# Mutating a minibinder against a colicin-like immunity protein

The target is a self-protective colicin-like immunity protein from Pasteurellaceae.

Target sequence: MAKSLMLQYALDFHKGHVPVTQFADLFFDLFYDNKQSSNEEEAAAEATIFLCVDAYSPDVPKDQMEIAELCRMSEMKLRKEVEDALKRANVL

Starting binder: SPSLASIRSLARILVLNADASDEAIERGLSILRSMVERIKEDKEKAEKVLSFVERALRVKRAA

A model of the two together, with the target as the first chain:
Amino acid sequence: MAKSLMLQYALDFHKGHVPVTQFADLFFDLFYDNKQSSNEEEAAAEATIFLCVDAYSPDVPKDQMEIAELCRMSEMKLRKEVEDALKRANVL
Amino acid sequence: SPSLASIRSLARILVLNADASDEAIERGLSILRSMVERIKEDKEKAEKVLSFVERALRVKRAA
Repeated sequence: MAKSLMLQYALDFHKGHVPVTQFADLFFDLFYDNKQSSNEEEAAAEATIFLCVDAYSPDVPKDQMEIAELCRMSEMKLRKEVEDALKRANVL
Repeated sequence: SPSLASIRSLARILVLNADASDEAIERGLSILRSMVERIKEDKEKAEKVLSFVERALRVKRAA
């Protein structure tokens, strides 16, 4: 069992149980509301996934949205990054 | 003045390019730490992002 609530939710997303937009919205809340895992590899995965979610659905002012959209991460890339992070953390 | 968005953007660049040279990583971290120190709003969130990034880089670069 993954010890991190964030990583368990990311695993559910990886398995296709959670739509990407719901995953992105809720993952921000999980990141800010929860302590980072005491396991270093899990902590690294939590941070990596958070930053990839941010790249998929950036929270930027409107005057920066044009540039943010040009650099936006696709759902396909997000899923690849989440899978890789979970593997590094031995959740997959 | 730094924003939480710009902090997250630099953090992303660093973590997704963790295989960059020691010099590049240290320079990026120095900039990120400075932004977190100077931010006027969302300081607690910015500090959390920095803490997560530092741990992520430590793990990724130790391999």

All structures here were predicted, and every binding outcome was computed from the modelled interface rather than measured.

## 1. A56Q

A56, in the binder's helix 3, packed against target A44. Glutamine was predicted to impair binding, and the mutant had no reliable pose. The longer, polar side chain probably fitted poorly where the helices came close.

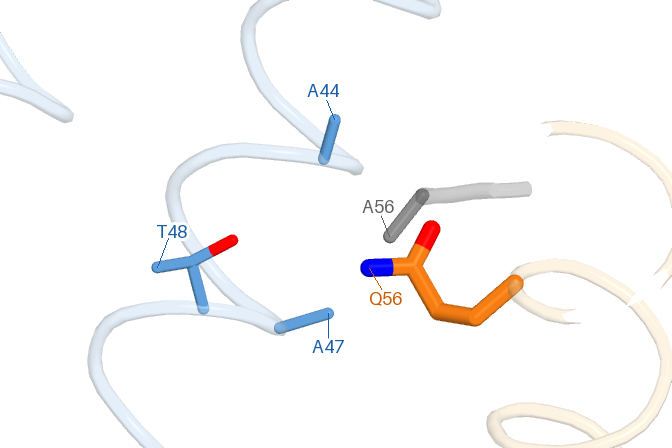
A56Q near target A44, A47 and T48, with the old side chain gray, the new one orange and target residues blue. The close-ups each come from a single predicted structure, whose polar contacts are dashed; the description keeps to bonds found in a majority of the models.

## 2. R8A+D22P

Binder R8, in helix 1, lay against target F50 and D54, forming a salt bridge with D54 and a hydrogen bond to the D59 backbone. Binder D22, in helix 2, had no stable contact.

Predicted affinity fell, and the placement became uncertain. Losing the salt bridge was a plausible cause, but proline could also have disturbed helix 2.

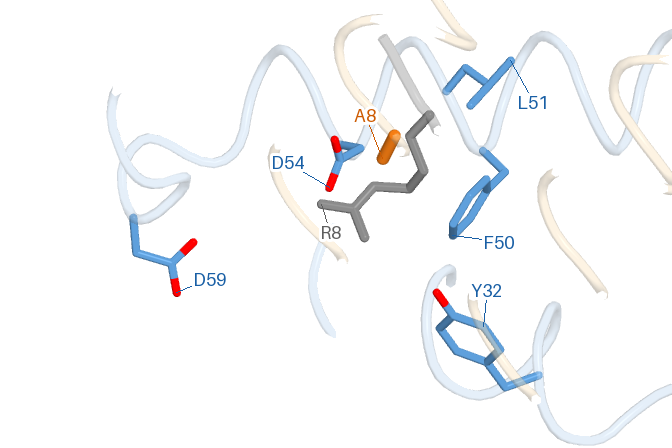
R8A with target Y32, F50, L51, D54 and D59.

## 3. V53T

V53, in binder helix 3, only grazed target L51. Predicted affinity was essentially unchanged. Threonine made no lasting contact, and binder F52 lost touch with target M6, so neither interaction seemed critical.

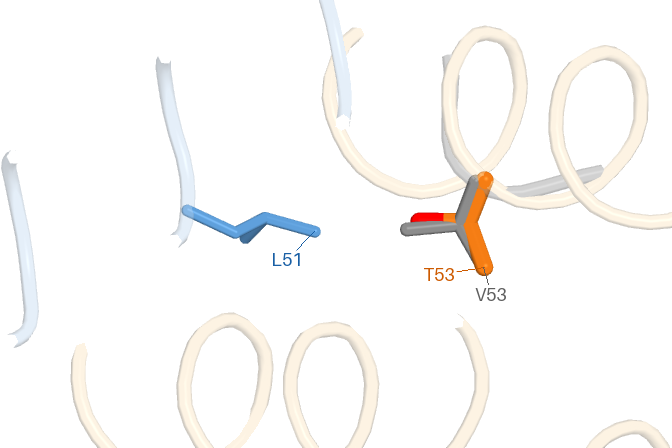
V53T beside target L51.

## 4. R8G+F52M

This mutant changed binder R8, the partner of target D54, and binder F52 in helix 3, which nestled among target M6, F31, Q36, E46 and A47.

Predicted affinity was lower, with no dependable pose. Glycine removed a charge and tends to destabilize helices, while methionine replaced an aromatic ring. This mutant alone could not separate those effects.

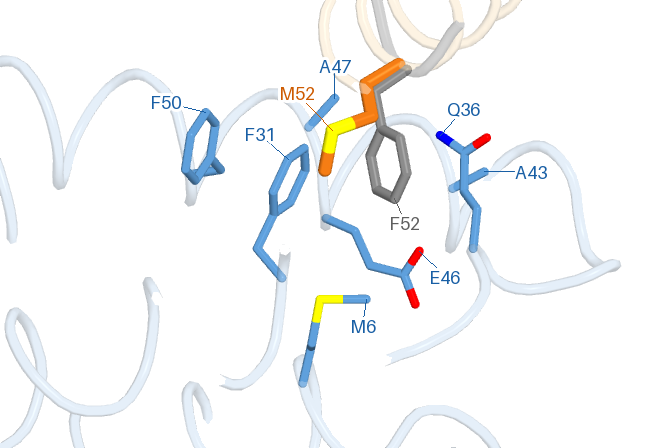
F52M, overlaid on the baseline pose, with target M6, F31, Q36, E46, A47 and F50.

## 5. R58L

Binder R58, in helix 3, brushed target E40. Leucine left predicted affinity about level. It had no persistent contact, though binder R55 gained a hydrogen bond to the target's S38 backbone. The charge at 58 apparently contributed little.

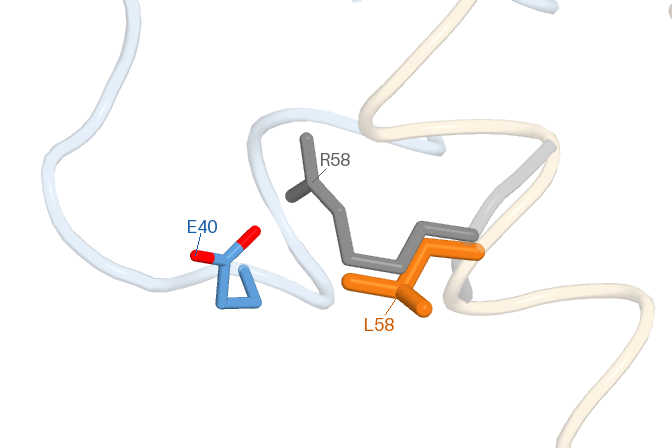
R58L near target E40.

## 6. R55N

In helix 3, binder R55 packed against target Q36, hydrogen-bonded to it and to the S37 backbone, and formed a salt bridge with E40. The mutation made no real difference to predicted binding.

Asparagine kept only the Q36 hydrogen bond. Binder K48 gained packing against target Y32, while binder F52 lost target M6. The salt bridge may have been worth little because water competes for exposed charges.

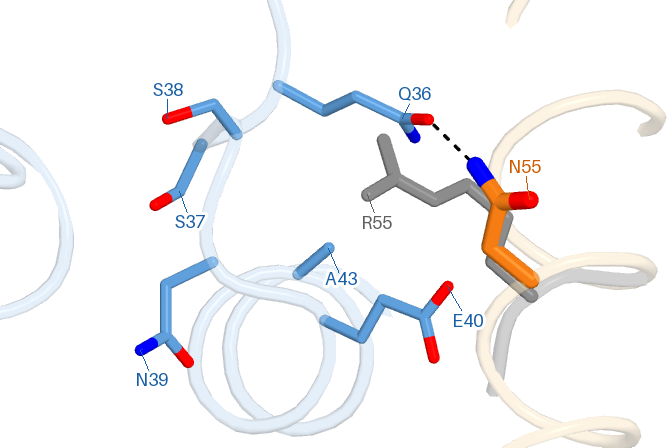
R55N with target Q36, S37, S38, N39, E40 and A43.

## 7. P2S+L4M

Binder P2, in the N-terminal loop, had no stable contact, and L4, in helix 1, just reached target Y32. The pair was predicted to improve binding and became the baseline.

Binder S2 lightly touched target P61 and Q64, M4 still grazed Y32, and binder K48 now packed against Y32. These small shifts did not clearly explain the gain, and neither mutation could be credited alone.

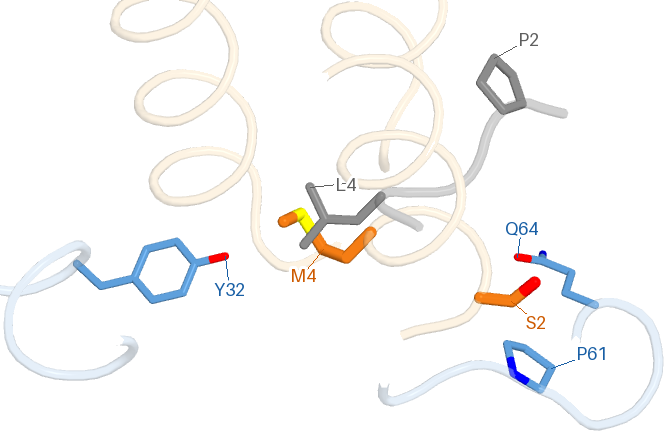
P2S+L4M with target Y32, P61 and Q64.

## 8. F52N

Binder F52 occupied the pocket lined by target M6, F31, Q36, E46 and A47. With asparagine, predicted affinity fell sharply and no convincing pose emerged. A short amide probably left the pocket underfilled and put polar atoms against nonpolar surfaces.

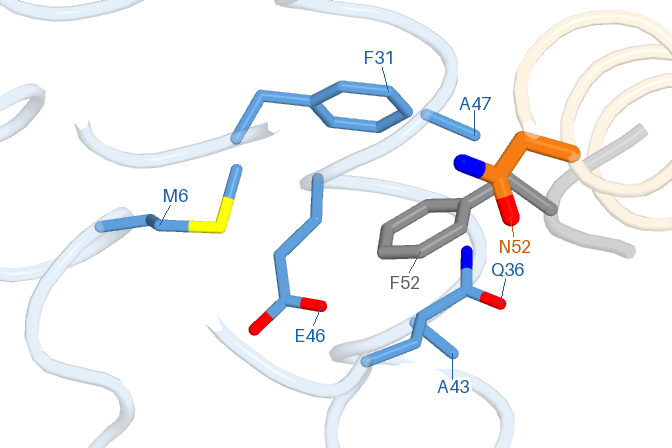
F52N among target M6, F31, Q36, A43, E46 and A47.

## 9. S34E

Binder S34 sat in helix 2 without a regular target contact. Predicted affinity held steady. Glutamate also stayed clear of the target, which likely made its charge easy to accommodate.

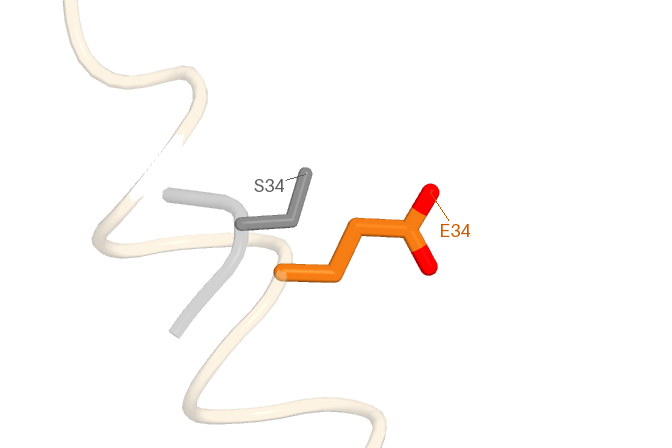
S34E, with no target residue close enough to draw.

## 10. F52M

The binder's F52 ring, which rested against target F31 and its neighbors, was replaced by methionine, this time alone. Predicted affinity stayed about the same.

M52 packed against target F31, Q36, A47, F50 and L51. Binder A11 lost target L51, and binder R55 lost Q36. A large, flexible hydrophobic residue apparently could stand in for the ring. That pointed to R8G as the likelier problem in mutant 4, although the baseline had since changed.

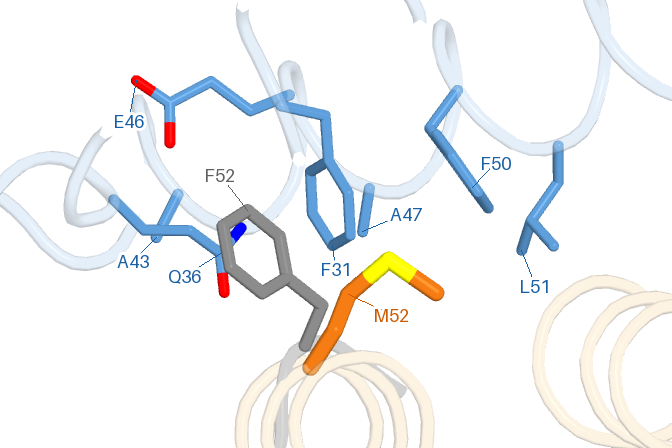
F52M with target F31, Q36, A43, E46, A47, F50 and L51.

## 11. V49N

Binder V49, in helix 3, lay against target F31 and F50. Asparagine was predicted to impair binding severely, and the complex could not be placed reliably. Burying an amide against aromatic rings probably cost it its hydrogen bonds to water with little in return.

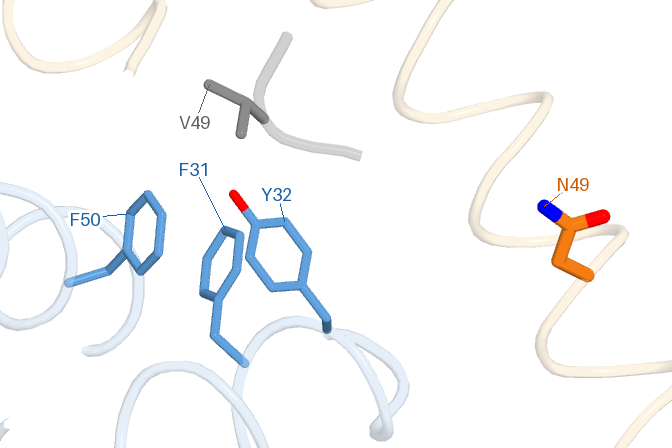
V49N, superimposed on the baseline pose, with target F31, Y32 and F50.

## 12. A11Q+V59E

Binder A11, in helix 1, contacted target L51, while V59, in helix 3, packed against target E40, E41 and A44. Predicted affinity was far lower, and the pose was uncertain.

Glutamine may have crowded L51, and glutamate may have been repelled by E40 and E41. Either or both could have been responsible.

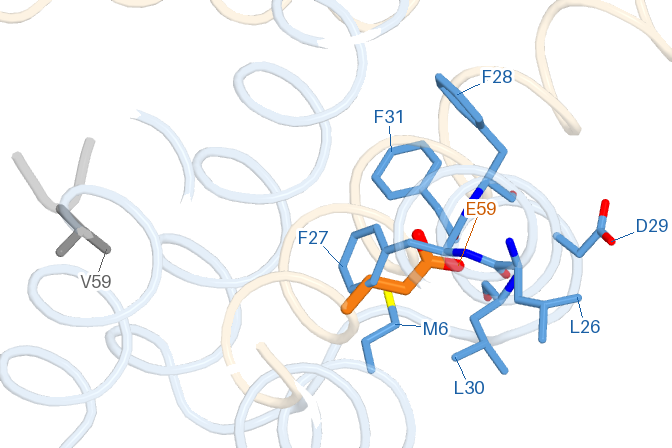
V59E in the mutant laid onto the baseline pose, with target M6 and L26 through F31.

## 13. R8K

Binder R8 contacted target F50, paired with D54 and hydrogen-bonded to the D59 backbone. With lysine, predicted affinity rose, and this mutant became the baseline.

K8 kept the salt bridge and the packing against F50 and D54 but dropped the backbone bond. Alongside the alanine and glycine mutants, this suggested that a long, positive side chain was what mattered. The contacts did not reveal why lysine outperformed arginine.

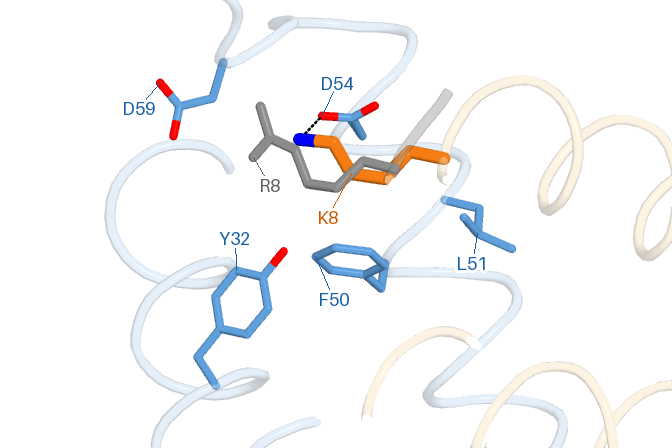
R8K with target Y32, F50, L51, D54 and D59.

## 14. F52Y+A56V

Binder F52 filled the pocket by target F31, and binder A56 sat against target A44. Together, the mutations were predicted to impair binding.

Y52 hydrogen-bonded to target E46 and reached A43 but lost M6, while V56 still touched A44. Binder S51 gained a hydrogen bond to target Q36. However, binder V49, R55 and V59 lost packing against target F31, Q36 and E41, respectively. Extra bulk at either site may have nudged helix 3 out of place.

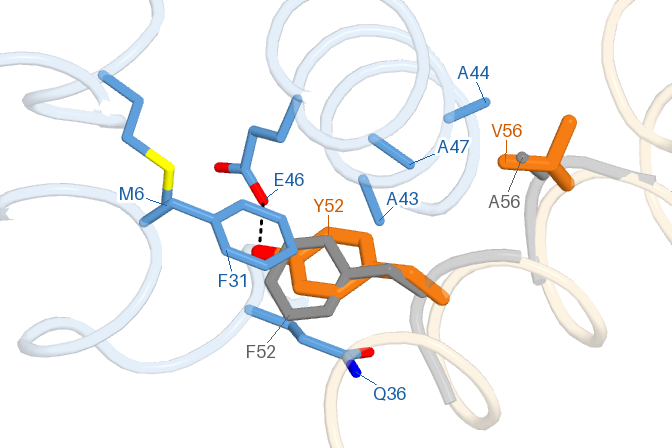
F52Y+A56V with target M6, F31, Q36, A43, A44, E46 and A47.

## 15. A11R+V15P

In binder helix 1, A11 touched target L51, and V15 packed against target T48 and L51. Predicted affinity fell steeply, leaving no trustworthy pose. Arginine brought bulk and charge to a nonpolar contact, and proline likely distorted the helix, but their shares of the loss were unresolved.

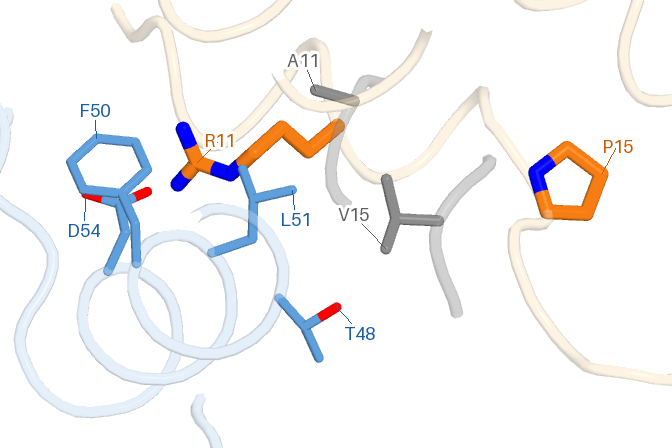
A11R+V15P, overlaid on the baseline pose, with target T48, F50, L51 and D54.

## 16. K60L

Binder K60, in helix 3, hydrogen-bonded to target T48 and sat near the positively charged target R88. Predicted affinity was higher with leucine, and the mutation was kept.

L60 made only light contact with target A44, T48 and R88. Relief of charge repulsion probably outweighed the lost hydrogen bond.

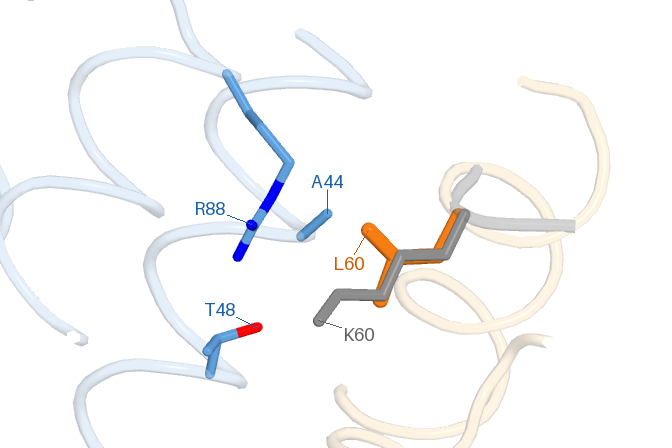
K60L with target A44, T48 and R88.

## The final design

The best design carried P2S+L4M+R8K+K60L. Its interface was modelled with confidence, and its predicted affinity was much higher than that of the starting binder.

Final binder: SSSMASIKSLARILVLNADASDEAIERGLSILRSMVERIKEDKEKAEKVLSFVERALRVLRAA

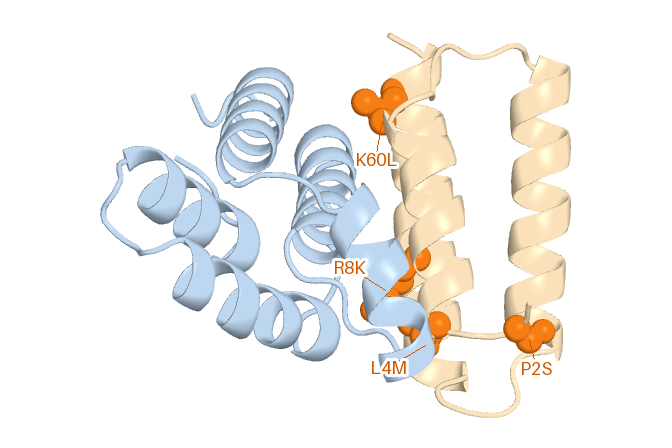
The final complex, with the target pale blue, the binder pale orange and the mutated side chains as orange spheres.

## What this target wants from a binder

The predictions favored a hydrophobic center built from binder helices 1 and 3. Position 52 needed a large nonpolar side chain, phenylalanine or methionine, near target F31 and A47. Binder V49 covered target F31 and F50, and asparagine at either 49 or 52 was strongly disfavored. Compact nonpolar residues at binder 11, 15, 56 and 59 completed the surface against target A44, T48 and L51, although only 56 was tested alone.

Around that center, the predictions favored a positive residue at binder 8, preferably lysine, facing target D54, and uncharged leucine at 60 beside target R88. Binder K45 and K48 held the target's F31 to N34 stretch but were never mutated. Binder positions 34, 53, 55 and 58 tolerated the substitutions tried.

The main things to avoid were polar groups in the hydrophobic center, extra bulk at tight helix contacts and like charges facing each other. Prolines within helices also looked risky, though they appeared only in double mutants.